Designing a minibinder against a Bradyrhizobium DUF2188 protein

The starting design was a helical minibinder of 89 residues, set against a DUF2188 domain-containing protein from Bradyrhizobium. All structures and binding outcomes here were computed, and none came from experiment.

Target sequence: MHASPVTTRVTMASEHQGIEYTIVQTINPSGWKWSFERHGRSPRTGIAFNRAEAIAAVRRAIDLLLREQQRQ

Starting design: NVDAEEAKRLRRKIELLLKILEELAKKSKGKLKNKIKKAIKQIREMLKTITPDEIENFSERVAYKVKDFIKAAKGDDKAKEAFERIVKD

The two are predicted to dock like this:
């Protein structure tokens, strides 16, 4: 790795249960932001202290969304 | 999704959890004290930008972090009691 930038922003795109999500490392404040799109609504978002927590949180949020859609 | 009243309650919950961290930091030394102080700063900075839709997930993350610090501080009894009162509400 050559010269690194002063700040680094990591973006990850993946999928859980057929729903794509993104993970972004933030600066000021330092943290991890996750998001996924929802049909007919604004994106669902959240923040976490590290990458692993962000991934777990977004997967859980997707699971809750899908459970909500199945209540009947 | 979380309404405005629930968001206010969750923000208050996070502030109470921060007070536990502040007391733990006062009692702690060395690397643990520094870790707690960094966590307090990070949580306060995140609170400035967090939206009502994000607050519930964030409050869960803060609670887990406080629980871990109480463990690291060898289960301070006063902190443990305060924590349990907060998460049961």
């Amino acid at each position: 790795m050559h010269a690194s930038p002063v700040t680094t922003r990591v973006t990850m795109a993946s999928e859980h249960q057929g729903i794509e999500y993104t993970i972004v490392q933030t600066i000021n404040p330092s943290g991890w932001k996750w998001s996924f799109e929802r049909h007919g609504r604004s994106p669902r978002t959240g923040i976490a202290f590290n990458r692993a927590e962000a991934i777990a949180a977004v997967r859980r949020a997707i699971d809750l969304l899908l459970r909500e859609q199945q209540r009947q | 999704n979380v309404d405005a009243e629930e968001a206010k309650r969750l923000r208050r919950k996070i502030e109470l959890l921060l007070k536990i961290l502040e007391e733990l930091a006062k009692k702690s030394k060395g690397k643990l004290k520094n870790k707690i102080k960094k966590a307090i700063k990070q949580i306060r900075e995140m609170l400035k930008t967090i939206t009502p839709d994000e607050i519930e997930n964030f409050s869960e993350r803060v609670a887990y972090k406080v629980k871990d610090f109480i463990k690291a501080a060898k289960g301070d009894d006063k902190a443990k009691e305060a924590f349990e009162r907060i998460v049961k509400d």

The binder laid its second and third helices across the target's strands and adjoining loops. Binder residues Q42, I43, M46, F58, R61 and K65 surrounded target F49. M46 also reached target P29 and I47, while E54 hydrogen-bonded to target T45. Below, target residues are labelled as such, and all others belong to the binder. Each candidate was built on the current lead, initially this design, and compared with it.

The first candidate was I43L+E54D+F58Y+V62I. On helix 2, I43 had rested against target F49. On helix 3, E54 had bonded to target T45, F58 had covered target I47 and F49, and V62 had grazed target F49. The variant was predicted to be a far weaker hit and could not be placed reliably. Reshaping three side chains around one ring may have spoiled the fit, but no single mutation could be blamed.

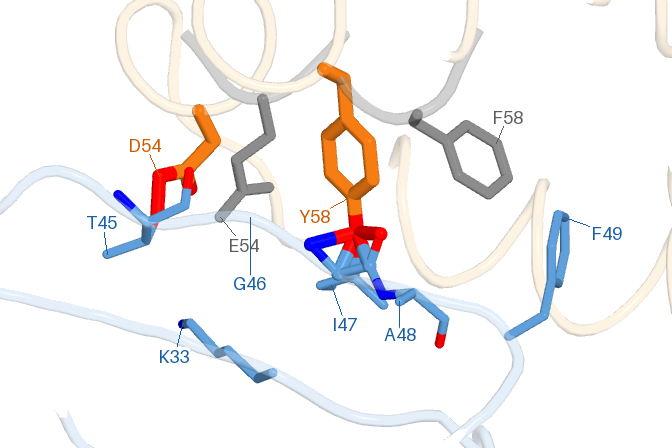
E54D and F58Y near target T45, I47 and F49, with old side chains gray, new ones orange and target residues blue. In every panel, a dashed line is a polar contact in that particular model; some don't hold up in repeat predictions, and the text doesn't count them.

K65L replaced a helix 3 lysine that lay against target F49. It was predicted to hurt binding, and the binder's position became uncertain. Leucine is shorter and uncharged, so lysine's reach or charge may have mattered.

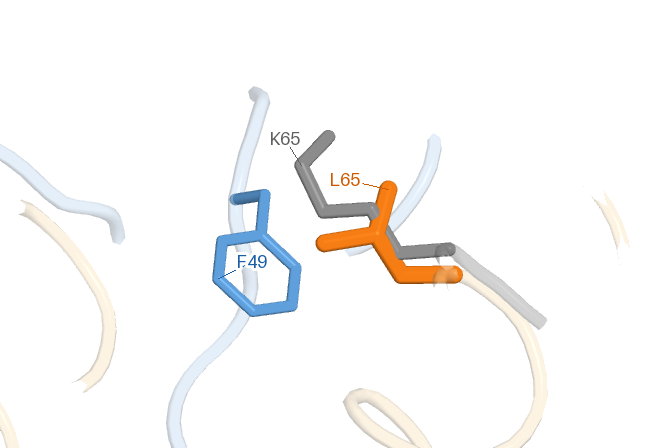
K65L beside target F49.

E45I changed a helix 2 glutamate that only brushed target P29. The variant was modelled as a weaker binder, with no dependable arrangement on the target. So light a contact did not explain the loss.

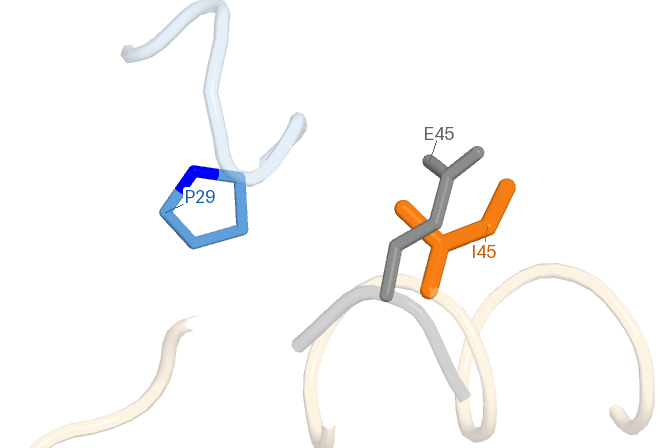
E45I beside target P29.

R61A removed a long helix 3 side chain from target F49. The change did not appreciably alter predicted binding. Alanine only skimmed target I47 and F49. Y64 gained contact with target R60, while I50 left target I47 and E54 lost its bond to target T45. The arginine appeared dispensable.

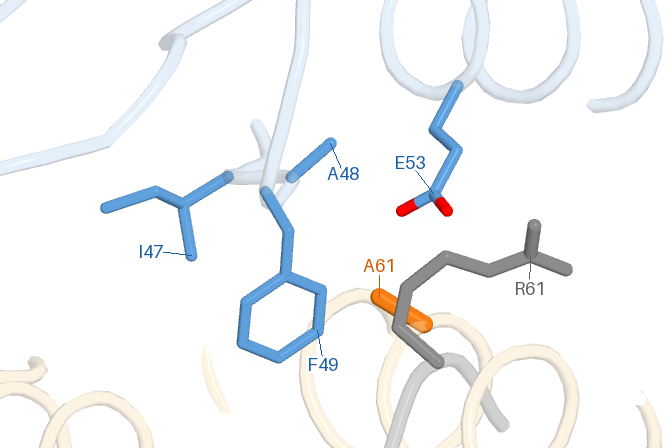
R61A near target I47, A48, F49 and E53.

E45S+M46E+F58L+K65Y altered E45, at the fringe of target P29, and three residues touching target F49, of which M46 and F58 also met target I47. The computed verdict was greatly reduced binding, without a trustworthy complex. Putting a charge into the hydrophobic patch at position 46 was a plausible cause, though it was not isolated.

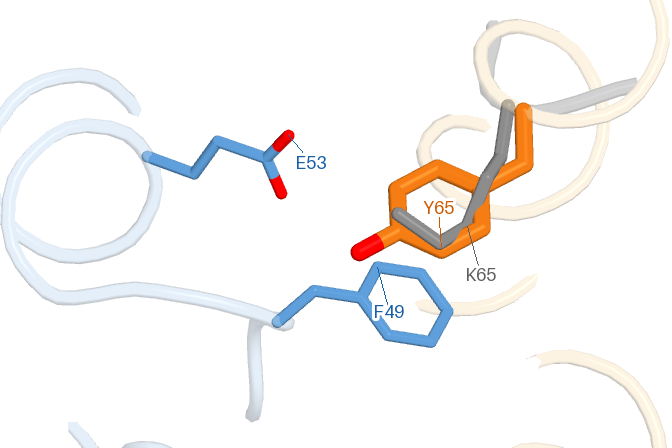
K65Y near target F49 and E53, with the variant laid onto the earlier design's pose.

E60G changed a helix 3 glutamate in faint contact with target R60. This variant was expected to bind less tightly than the current lead, and its placement was unclear. Glycine may have loosened the helix or removed a mild charge attraction.

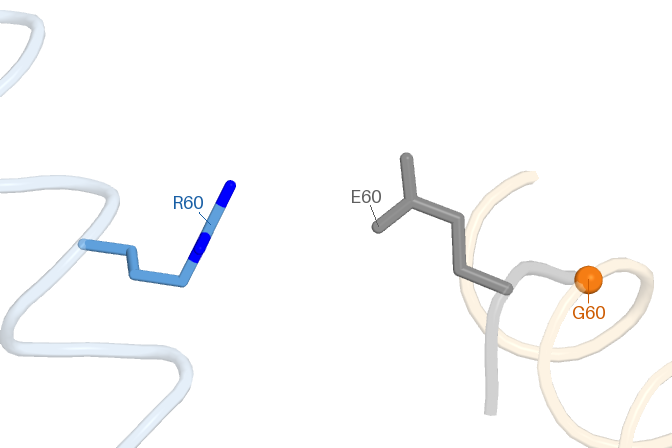
E60G beside target R60.

S59L+Y64R changed two helix 3 residues without lasting target contacts. It was predicted to be a comparable hit. L59 still made no steady contact, and R64 and R61 both lay near the similarly charged target R60, which offered no obvious benefit.

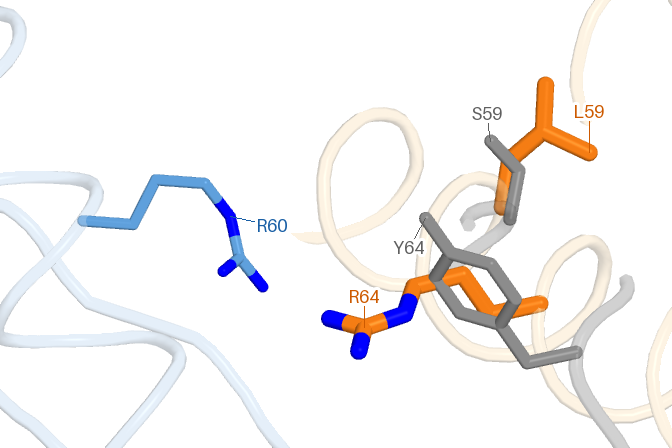
Y64R and S59L, with target R60.

The next candidate was K27L+I43V+M46W+R61Q. K27, on helix 1, had no regular contact. The other three touched target F49, with M46 also spanning target P29 and I47. The set was predicted to help binding and became the current lead. W46 met target P29, G31 and I47, and V43 kept target F49, although F58 lost it. Q61 made only glancing contacts and L27 none. Tryptophan's broad ring may have covered the patch better, but the gain belonged to the four together.

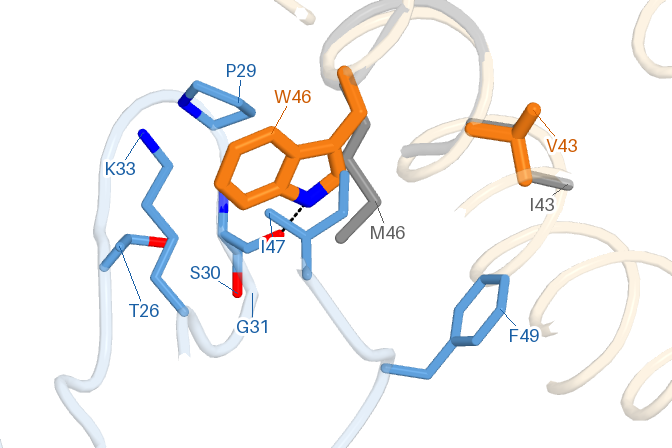
M46W and I43V near target P29, G31, I47 and F49.

Y64R was then tried alone, replacing a tyrosine that now grazed target R60. The variant was modelled as a stronger binder and was carried forward. R64 lay against target R60 despite their like charges, W46 reached target A48, and N57 bonded to the backbone of target T45. Arginines can stack, but the same mutation had brought no gain alongside S59L, so its value probably depended on its neighbours, perhaps on the removal of R61.

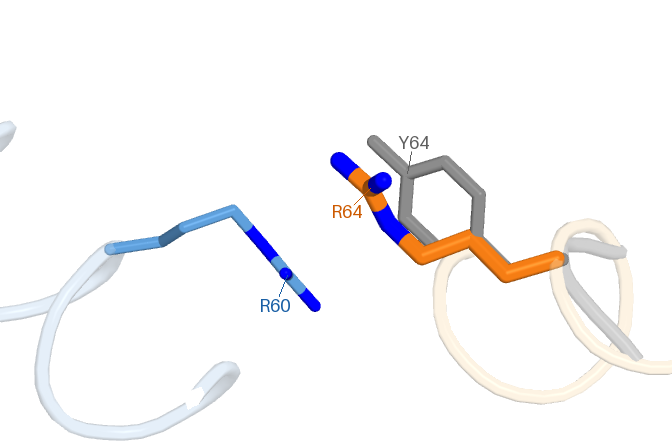
Y64R beside target R60.

N1S+T49I changed the N-terminal residue and a helix 2 threonine, neither in steady contact in the current lead. The pair boosted predicted binding, and both were kept. I49 settled against target P29, while S1 made no contact. W46 traded target A48 and F49 for target T26, V62 gained target F49, and D53 lost a backbone bond to target R44. Hydrophobic contact with the proline was the likelier contribution, though it was not tested separately.

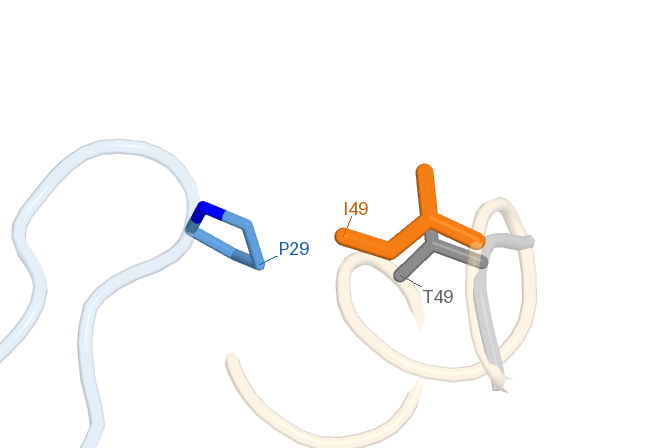
T49I beside target P29.

E45Q+Q61M+R64G+K65R changed residues touching target P29, A48, R60 and F49, respectively, with K65 also forming a salt bridge to target E53. The computed verdict was reduced binding. Q45 and R65 largely preserved those interactions and M61 added target F49, but G64 lost target R60, and N57 moved its backbone bond from target T45 to I47. Glycine, which removes a side chain and destabilises helices, was a reasonable but unproven suspect.

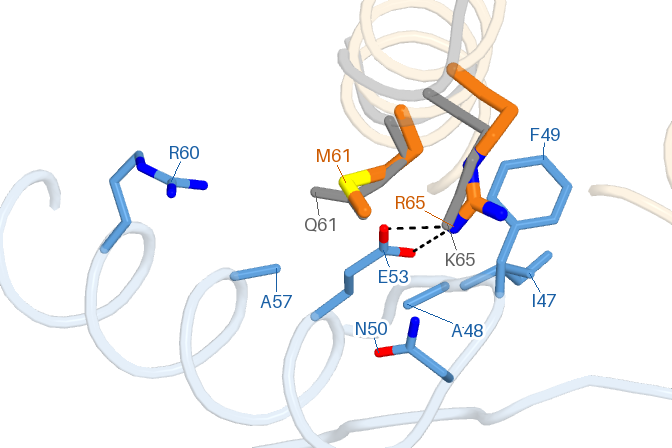
Q61M and K65R near target A48, F49 and E53.

Q42N shortened a helix 2 residue that bonded to the backbone of target S30 and touched target F49. The variant was expected to bind about as tightly as the current lead, which stayed. N42 kept the bond but not the ring contact. K65's salt bridge and N57's backbone bond also disappeared, perhaps offset by F58 and Q61 reaching target F49.

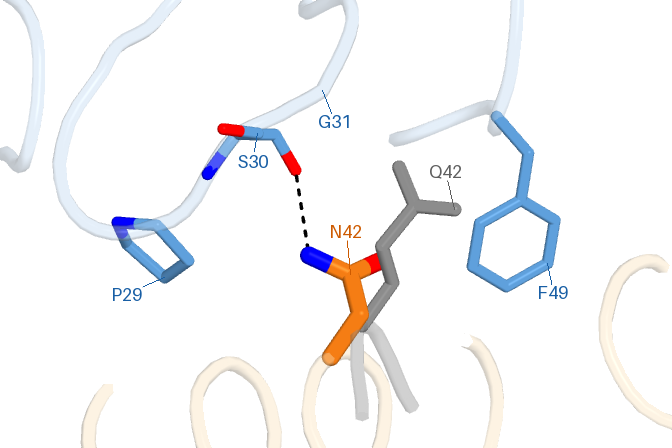
Q42N near target S30 and F49.

I36V trimmed a helix 2 residue with no persistent target contact. It was predicted to be a comparable hit. Valine also stayed clear of the target, and the lost methyl group seemed to matter little.

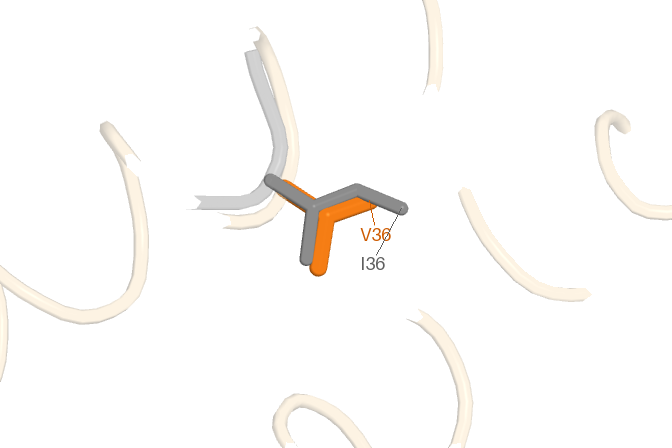
I36V, with no target residue close enough to be drawn.

E5A removed a helix 1 charge away from the interface. In the models it neither helped nor hurt binding. Alanine suits a helix and made no target contact either, consistent with an indifferent position.

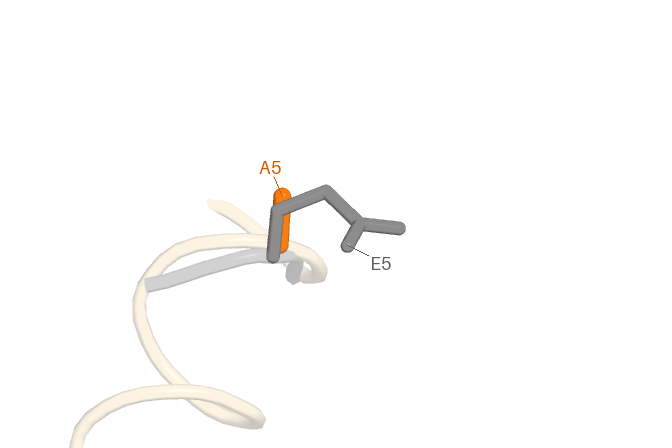
E5A, with no target residue near enough to show.

Q61Y replaced the helix 3 glutamine lying against target A48. The variant was predicted to be a stronger binder and became the current lead. Y61 contacted target A48, F49 and E53, and hydrogen-bonded to both target E53 and the backbone of target F49. W46 added target K33 and F49, while E54 shifted from target T45 to I47. Tyrosine probably suited this mixed surface by combining a nonpolar ring with a hydrogen-bonding tip.

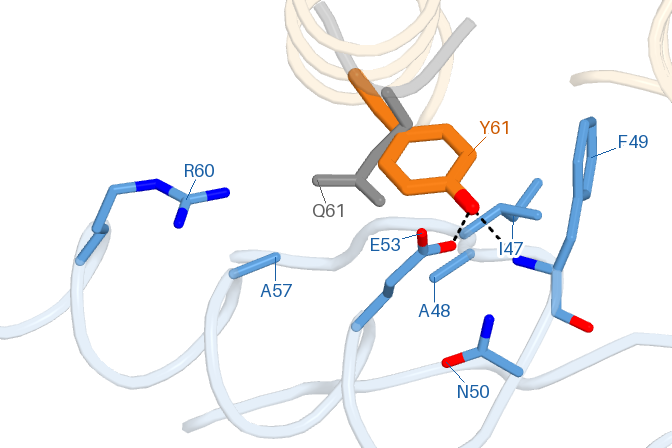
Q61Y near target A48, F49 and E53.

I49Q put a polar side chain where isoleucine met target P29. The change left predicted binding about the same and was not kept. Q49 retained the proline contact and bonded to the backbone of target N28, suggesting that reaching this loop mattered more than being hydrophobic.

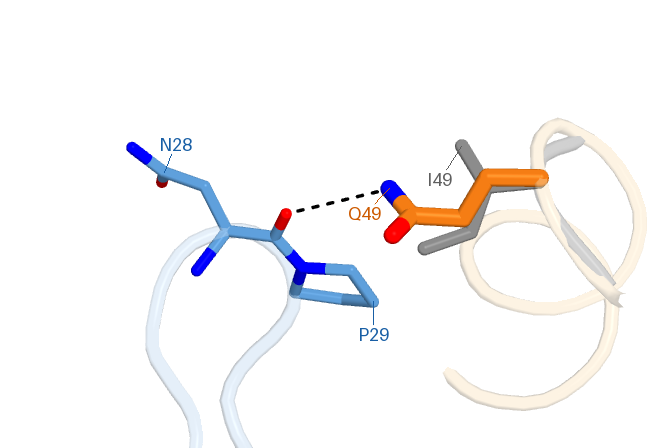
I49Q beside target N28 and P29.

Q42I+E54D+N57T+Y61A changed four interface residues. Q42 had touched target F49, and E54 had met target I47 and formed a salt bridge with target K33. N57 had contacted target W34 and the backbone of target T45, and Y61 had engaged target A48, F49 and E53. The computed verdict was essentially unchanged binding, so the current lead stayed. I42, D54 and T57 preserved their predecessors' contacts, whereas A61 lost the tyrosine's hydrogen bonds. A new bond from D54 to target T45 and a salt bridge from E56 to target R44 may have compensated.

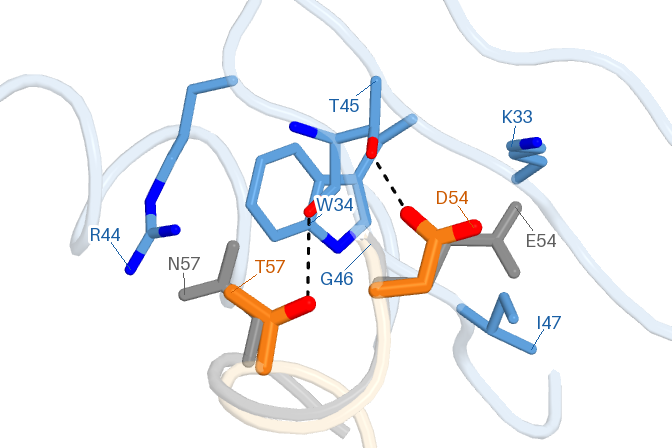
N57T and E54D near target K33, W34, T45 and I47.

The best design overall was therefore the Q61Y candidate, carrying N1S+K27L+I43V+M46W+T49I+Q61Y+Y64R relative to the start. It was predicted to bind far better than the starting design, with a confidently modelled interface.

Final design: SVDAEEAKRLRRKIELLLKILEELAKLSKGKLKNKIKKAIKQVREWLKIITPDEIENFSEYVARKVKDFIKAAKGDDKAKEAFERIVKD

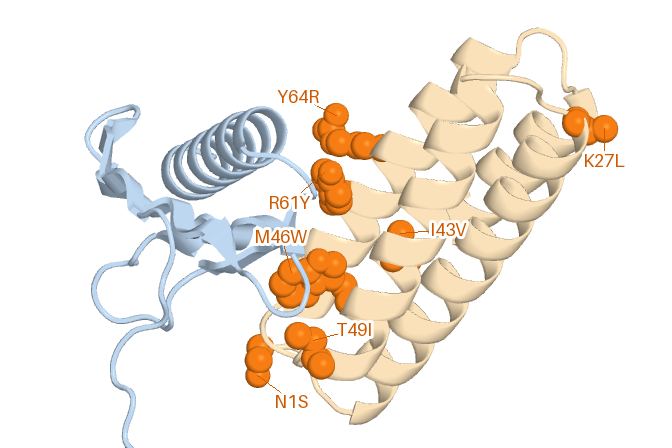
The whole final complex, with the target pale blue, the binder pale orange and side chains that differ from the start as orange spheres.

For this target, the predictions favored covering the hydrophobic patch of target P29, I47 and F49. In the best design, W46 spanned all three, supported by V43, I50 and F58, while either isoleucine or glutamine at position 49 served against the proline. Around that patch they favored tyrosine at 61 for its ring and hydrogen bonds, although it was not indispensable, and arginine at 64 in the right setting. Lysine at 65 faced target F49 and E53, an acidic residue at 54 paired with target K33, and a small polar residue at 57 bonded to the backbone of target T45. Position 42 tolerated variation.

The predictions argued against leucine at 65, isoleucine at 45 and glycine at 60. Less certainly, because these came only in combinations, they discouraged glycine at 64, a negative charge at 46 and replacement of F58.